# Minibinder design against a DUF6848 domain-containing protein

The target is a DUF6848 domain-containing protein from Bacillota, possibly a single domain of it.

Target sequence: MNETREEQLINAGKAAEADKKVDVEALKKKYAASEEKVYTVVTTVQVDDETEDEFTFLFKKPKAASYDRYVKTMSNSVTKASKSFAFDNIIDEQRDMLKETVEEYPAITISLADKLLRMLGLADTTSVKKL

Starting binder sequence: SKLKKKMKKLRKKINKVFNVIMALYKVMIGLQAQEDFIIKNGIKDKKKLKEIRKSKKAVAKEMEKYFKKLLKLQEELDKVKAADDDDDDD

This is the structural model for those sequences.
Amino acid sequence: MNETREEQLINAGKAAEADKKVDVEALKKKYAASEEKVYTVVTTVQVDDETEDEFTFLFKKPKAASYDRYVKTMSNSVTKASKSFAFDNIIDEQRDMLKETVEEYPAITISLADKLLRMLGLADTTSVKKL
Amino acid sequence: SKLKKKMKKLRKKINKVFNVIMALYKVMIGLQAQEDFIIKNGIKDKKKLKEIRKSKKAVAKEMEKYFKKLLKLQEELDKVKAADDDDDDD
């Protein structure tokens, strides 16, 4: 029963380690040259008392329909709604990285949803993009 | 100018509404954590689960109201910004 899932975890770990850091800088350049507005979201997860992992994701600014869907579905499960909200808005190239990260650190979806919600409050200030 | 004063007022209102949304969101996160704790630990308290789920629905309805208000204020701010560009702010 657990053999297939253990193989998936091992394979995901290998691919994720090899590709993640190099791809982020290339993706930033790609989207900086495109017409699509993409936002860098950096979040940390405390793995234990002494260790934090840092994750960098690129998100499209959520459209009103995505926010509406998040609010309408969160009463059923905040975790599921936050996951869907993040996957609605992640750039296509990072979907697998997000999937692997969420499987290892499910609480990250709440942190990411917080950041996506904050884009509502900062929509019209140009001084917001830093950090 | 009068348009800049109006924009400042709108940004202040937007900030207030946004803070309410974020406060409601944090309440929702807490309710979800309580529900998750009950389910994960096999606590058999159907009454408490029902209360938490009712509260989550009420919080989500409040959040929806404030999201609609926020979107309206942002649309109004966009109109004032467009008028400011046409009216010569120097």
């Amino acid at each position: 029963m657990n053999e297939t899932r253990e193989e998936q975890l091992i394979n995901a770990g290998k691919a994720a380690e090899a590709d993640k850091k190099v791809d982020v800088e290339a993706l930033k350049k790609k989207y900086a040259a495109s017409e699509e507005k993409v936002y860098t979201v950096v979040t940390t997860v405390q793995v234990d008392d002494e260790t934090e992992d840092e994750f960098t994701f690129l998100f499209k600014k959520p459209k009103a329909a995505s926010y509406d869907r998040y609010v309408k579905t969160m009463s059923n499960s905040v975790t599921k709604a936050s996951k869907s909200f993040a996957f609605d808005n992640i750039i296509d190239e990072q979907r697998d990285m997000l999937k692997e990260t969420v499987e290892e650190y499910p609480a990250i979806t709440i942190s990411l949803a917080d950041k996506l919600l904050r884009m509502l409050g900062l929509a019209d200030t140009t001084s917001v993009k830093k950090l | 100018s009068k348009l800049k004063k109006k924009m400042k007022k709108l940004r202040k209102k937007i900030n207030k509404v946004f803070n309410v949304i974020m406060a409601l969101y944090k309440v929702m996160i807490g309710l979800q954590a309580q529900e998750d704790f009950i389910i994960k630990n096999g606590i058999k308290d159907k009454k408490k689960l029902k209360e938490i789920r009712k509260s989550k629905k009420a919080v989500a309805k409040e959040m929806e109201k404030y999201f609609k208000k926020l979107l309206k204020l942002q649309e109004e701010l966009d109109k004032v910004k467009a008028a400011d560009d046409d009216d010569d702010d120097d």

All structures and binding effects described here are computed predictions rather than measurements.

## 1. K56H

Binder K56, on helix 2, rests against target S75 and hydrogen-bonds to its backbone. With histidine here, predicted affinity decreases sharply. The candidate has no reliably modelled binding position, so its contacts are unknown. The shorter, stiffer histidine may be unable to reproduce lysine's backbone bond.

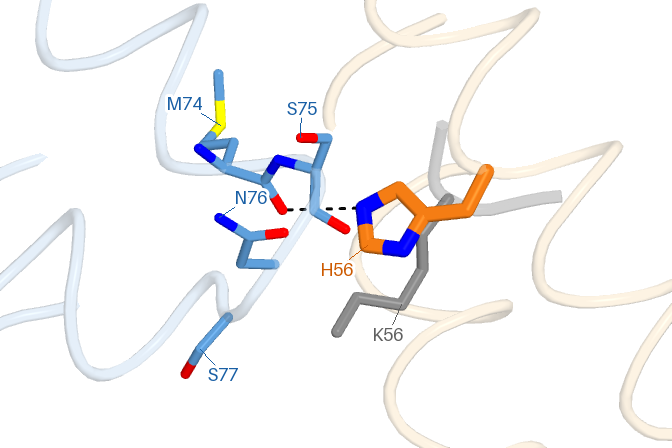
K56H near target M74, S75, N76 and S77, with the old side chain in gray, the new one in orange and target residues in blue. Throughout, dashed lines are the polar contacts of just the one model drawn; the text follows the consensus of the predictions, so the two can differ.

## 2. Q32G

Glycine replaces binder Q32, a helix 1 residue that touches target V78 and hydrogen-bonds to its backbone. The predicted effect is negative. G32 makes no consistent contact with the target, and a new contact between binder L71 and target A64 apparently does not make up for the loss.

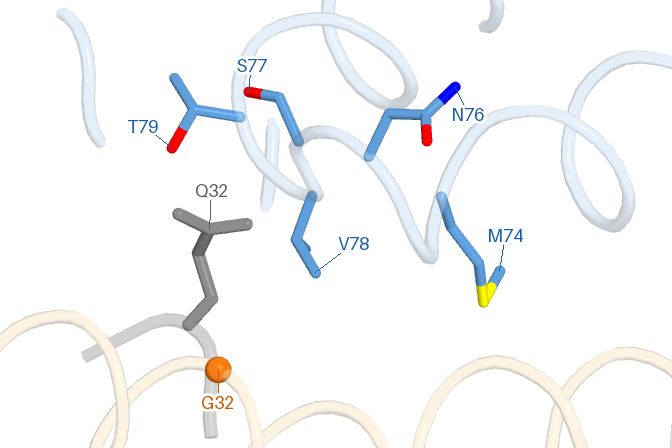
Q32G beside target S77, V78 and T79.

## 3. K56G

This mutation removes the side chain of binder K56, which lies against target S75 and bonds to its backbone. Predicted affinity decreases greatly, and the binder cannot be placed with confidence. Taken with the histidine result, this suggests that lysine contributes something that simply clearing space cannot replace.

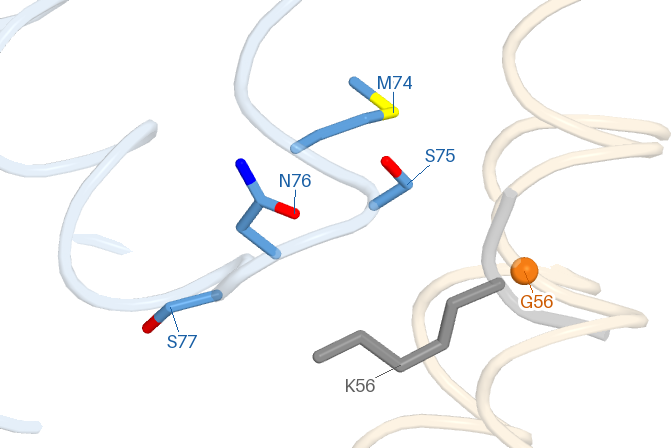
K56G with target residues M74 through S77.

## 4. M28G

Binder M28, on helix 1, nestles against target M74, S75 and V78. Changing it to glycine has a strongly negative predicted effect. No dependable complex emerges, but the loss of hydrophobic packing is a likely cause, and glycine may also loosen the helix.

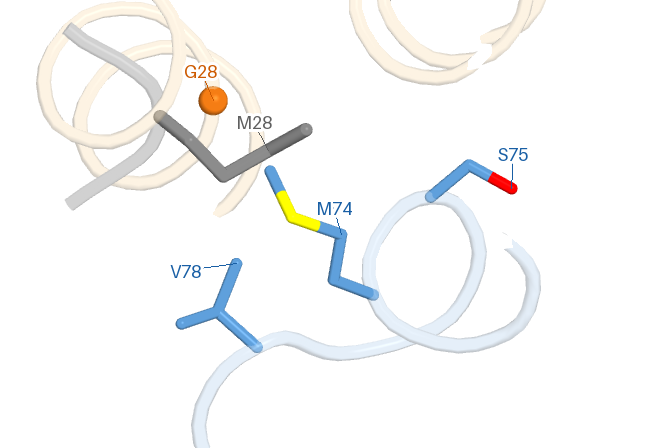
M28G facing target M74, S75 and V78.

## 5. L70I

On helix 2, binder L70 touches target L120, and this candidate swaps it for its isomer, isoleucine. Predicted affinity increases, and L70I enters the working design. I70 touches the same target residue, so the contacts do not explain the gain. Branching nearer the backbone may give a closer fit.

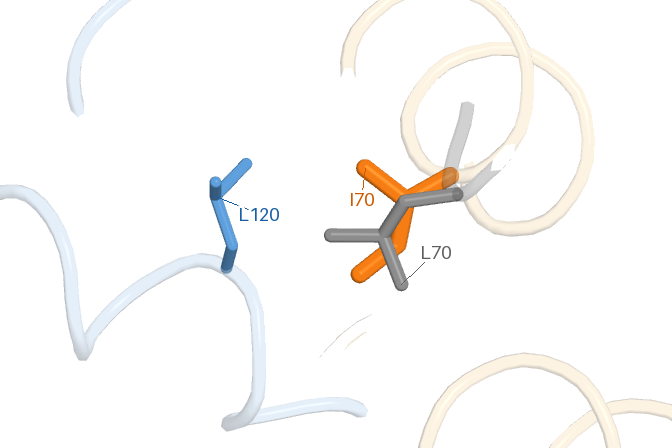
L70I next to target L120.

## 6. L71Y

In the working design, binder L71 on helix 2 sits against target A64. Substituting tyrosine has a positive predicted effect, and the mutation is kept alongside L70I. Y71 still meets target A64, while the salt bridge between binder E64 and target K72 disappears. The broad ring may cover the small alanine better, and that bridge appears dispensable.

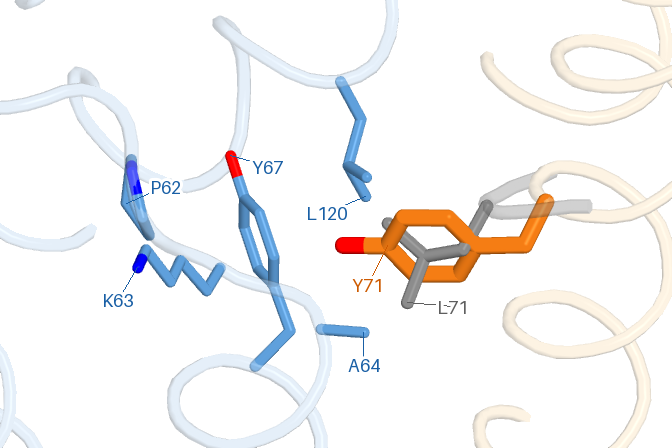
L71Y among target P62, K63, A64, Y67 and L120.

## 7. M22R

Arginine takes the place of binder M22, which leans from helix 1 onto target L117 and R118. The result is a large decrease in predicted affinity. R22 forms a salt bridge with target D114, but gives up methionine's packing and brings a positive charge close to target R118. Binder I21 also loses touch with target L120, as does binder E64 with target K72. Repulsion and lost packing probably outweigh the new bridge.

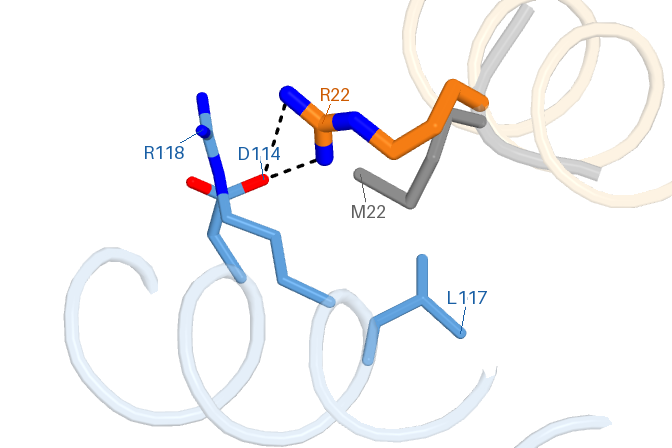
M22R with target D114, L117 and R118.

## 8. M28A

Binder M28, in contact with target M74, S75 and V78, is shortened to alanine. Predicted affinity decreases steeply. A28 only grazes target M74 and V78, though binder K56 gains a hydrogen bond to the backbone of target N76. Since alanine favors helices, the loss it shares with glycine points to missing nonpolar bulk more than to a loosened helix.

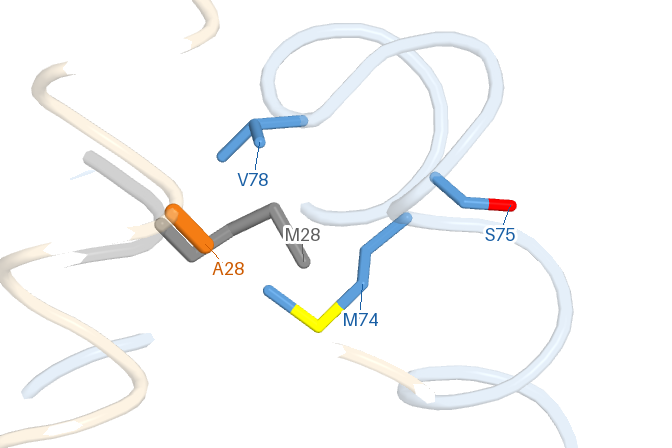
M28A opposite target M74, S75 and V78.

## 9. Q32N

This candidate trims one methylene from binder Q32, which touches target V78 and bonds to its backbone, leaving asparagine. The predicted effect is strongly negative. N32 still touches V78 but makes no hydrogen bond, and binder M28 loses its own contact with that residue. The amide seems to need glutamine's full length to reach the backbone.

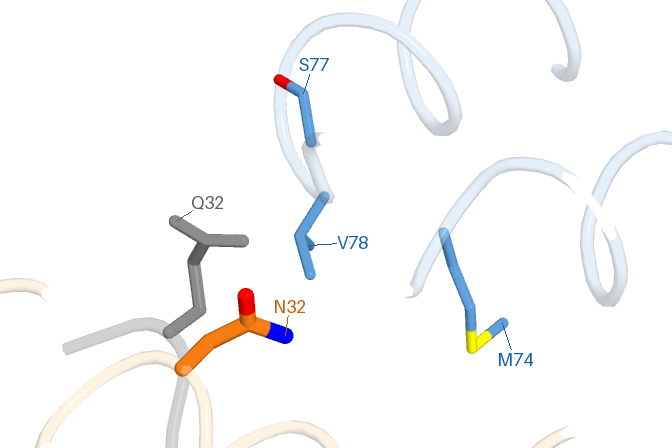
Q32N near target M74, S77 and V78.

## 10. F67Y

Binder F67, on helix 2, fits among target Y67, V71, L117 and L120. When tyrosine adds a hydroxyl to the ring, predicted affinity decreases sharply. The ring keeps the same neighbors, but binder Y25 loses its hydrogen bond to target Y70, and binder E64 no longer touches target V71. This largely hydrophobic site may accommodate the polar group only by disturbing the surrounding interface.

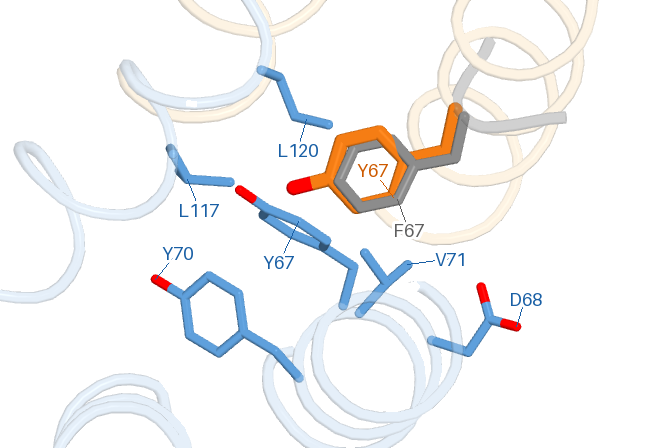
Binder mutation F67Y among target Y67, Y70, V71, L117 and L120.

## 11. R11T

Threonine replaces binder R11, a helix 1 residue that contacts target D124 and forms a salt bridge with it. Predicted affinity is essentially unchanged, and the working design keeps arginine. T11 has no lasting contact with the target, so the bridge probably adds little, as is common for charge pairs exposed to water.

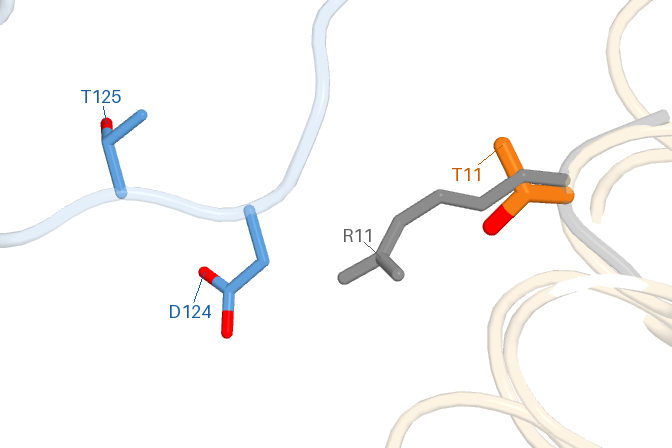
R11T with target D124 and T125.

## 12. Q32K

Binder Q32, with its packing and backbone hydrogen bond at target V78, becomes lysine. A large decrease in predicted affinity follows. K32 retains the packing without the bond. Elsewhere, binder I21 leaves target L120, binder Y25 loses its bond to target Y70, and binder D78 approaches the like-charged target D124. Length alone appears insufficient, which suggests that the placement of glutamine's amide matters.

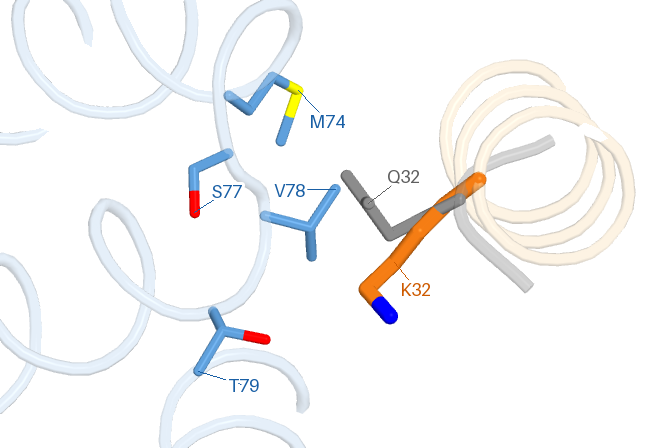
Q32K beside target M74, S77, V78 and T79.

## 13. R11L

Here the nonpolar leucine stands in for binder R11, the salt-bridge partner of target D124. The predicted effect is about neutral, and the mutation is not carried forward. L11 merely brushes target A123. With both threonine and leucine tolerated, this position looks peripheral to the interface.

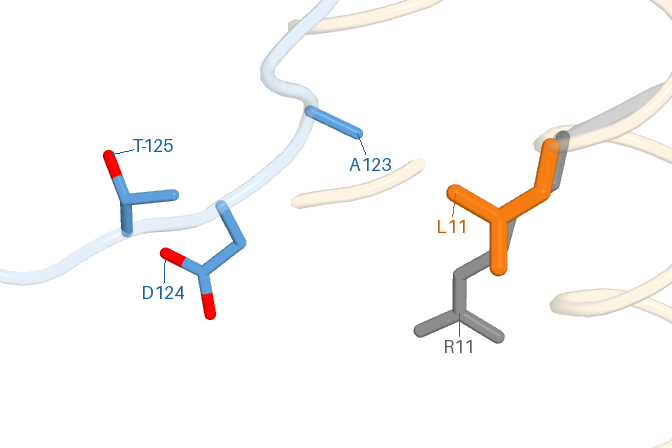
R11L near target A123, D124 and T125.

## 14. F67L

Binder F67, surrounded by target Y67, V71, L117 and L120, is changed to leucine. Predicted affinity increases, so F67L joins L70I and L71Y in the working design. L67 stays against target Y67, V71 and L120 but no longer reaches L117. A smaller side chain that remains hydrophobic may settle in with less strain than an aromatic ring.

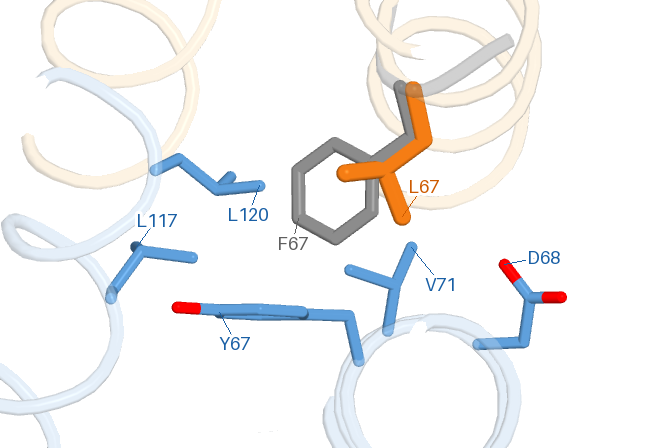
Binder mutation F67L with target Y67, D68, V71, L117 and L120.

## 15. I21M

Binder I21, on helix 1, now makes only glancing contact with target L120. Mutating it to methionine leaves predicted affinity about the same, and isoleucine stays. M21 lies more fully against target L120, while binder F18 gains contact with target L117 and binder L67 with target D68. The cost of ordering a flexible methionine may cancel the added packing.

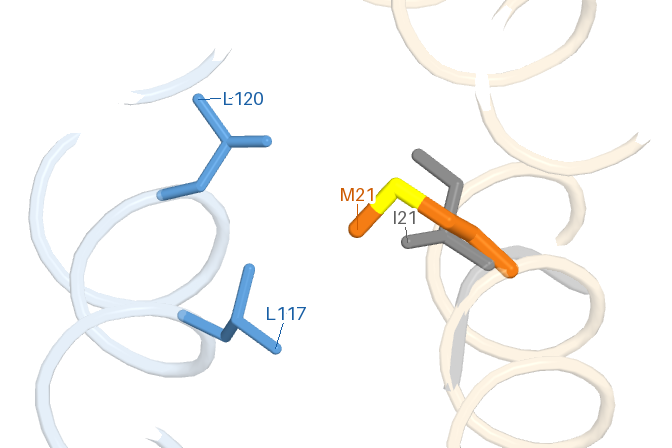
I21M alongside target L117 and L120.

## 16. K56E

Glutamate reverses the charge of binder K56, which touches target S75 and bonds to its backbone. The predicted effect is negative and large. E56 keeps the contact but loses the bond. Binder Q32 picks up hydrogen bonds to the backbone of target M74 and S75, yet binder M28 parts from target V78 and binder E64 from target V71. Glutamate cannot donate a hydrogen bond to a backbone carbonyl, so this result, like those for histidine and glycine, suggests a need for a long donor.

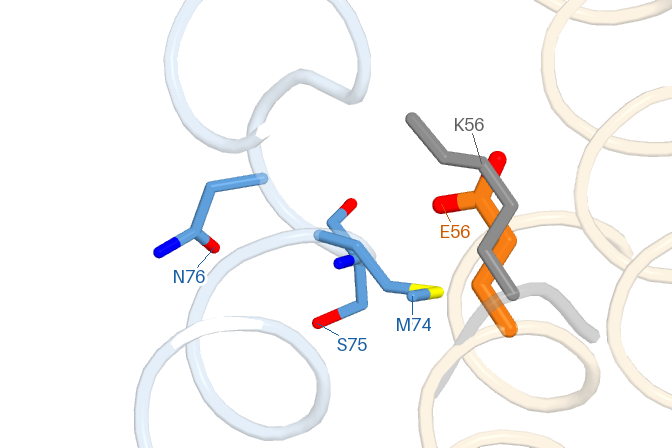
K56E next to target M74, S75 and N76.

## 17. F18Q

Binder F18, on helix 1, lies across target R118, L120 and G121. With glutamine in its place, predicted affinity holds roughly steady, and the working design retains phenylalanine. Q18 still touches target R118 and forms hydrogen bonds to the backbone of target L117 and G121. These bonds plausibly compensate for the lost ring.

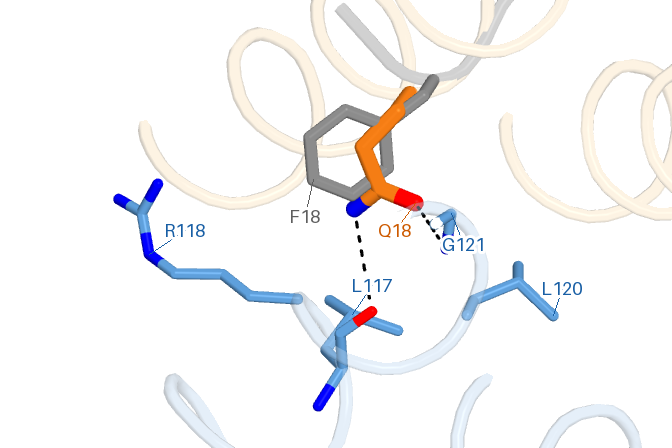
F18Q with target L117, R118, L120 and G121.

## 18. L67N

Binder L67, in contact with target Y67, V71 and L120, becomes asparagine, which is similar in size but polar. Predicted affinity decreases greatly, and leucine stays. N67 touches only target Y67. Binder Y25 also loses its bond to target Y70, and binder E64 its contact with target V71. Tyrosine at this position brings the same two losses, supporting the idea that the site tolerates polar groups poorly.

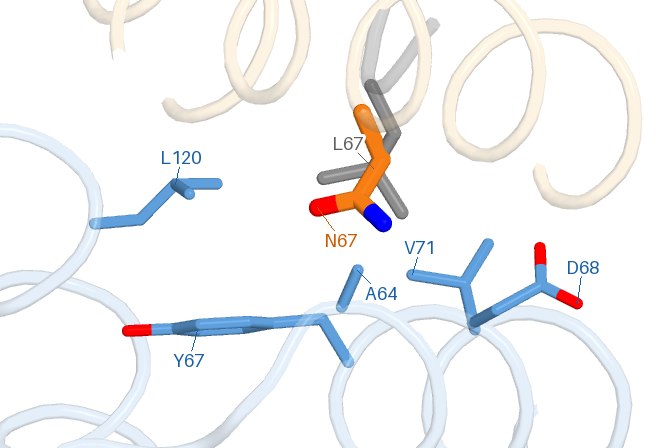
Binder mutation L67N among target A64, Y67, D68, V71 and L120.

## Final design

The best design combines L70I, L71Y and F67L, all on helix 2. Its predicted affinity is much higher than that of the starting binder, and its interface is modelled with confidence.

Final binder sequence: SKLKKKMKKLRKKINKVFNVIMALYKVMIGLQAQEDFIIKNGIKDKKKLKEIRKSKKAVAKEMEKYLKKIYKLQEELDKVKAADDDDDDD

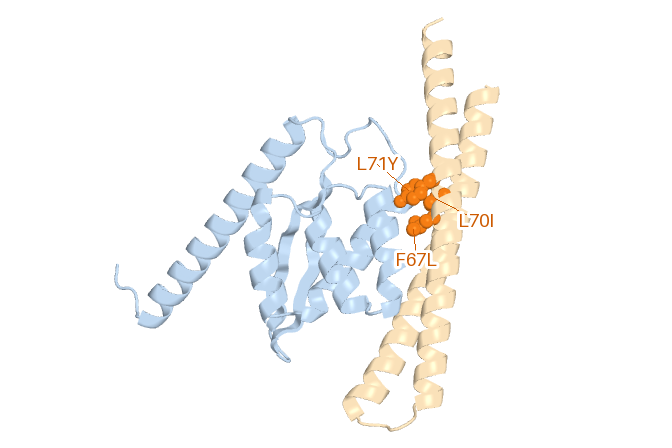
The whole final complex, with the target in pale blue, the binder in pale orange and side chains that differ from the start as orange spheres.

## What the target wants from a binder

The predictions favor well-fitted hydrophobic side chains against target A64, Y67, V71 and L120, where all the gains arise. Among the residues tried, the best are leucine at binder position 67, isoleucine at 70 and tyrosine at 71. Position 67 favors a moderately sized residue with no polar group.

Around target M74 to V78, the predictions favor nonpolar bulk at binder M28 and long side chains that hydrogen-bond to the target backbone at Q32 and K56. Every replacement tried at these positions lowers predicted affinity. Binder M22 is likewise preferred to arginine against target L117 and R118. Binder Y25 is never mutated, but its bond to target Y70 disappears in several poorly ranked candidates and may be worth preserving.

Binder positions 11, 18 and 21 accept the substitutions tried with little predicted change. The changes to avoid, according to the predictions, are shrinking binder M28, giving up the backbone bonds of Q32 or K56, adding polarity at position 67, and placing a positive charge at position 22, even when it brings a new salt bridge.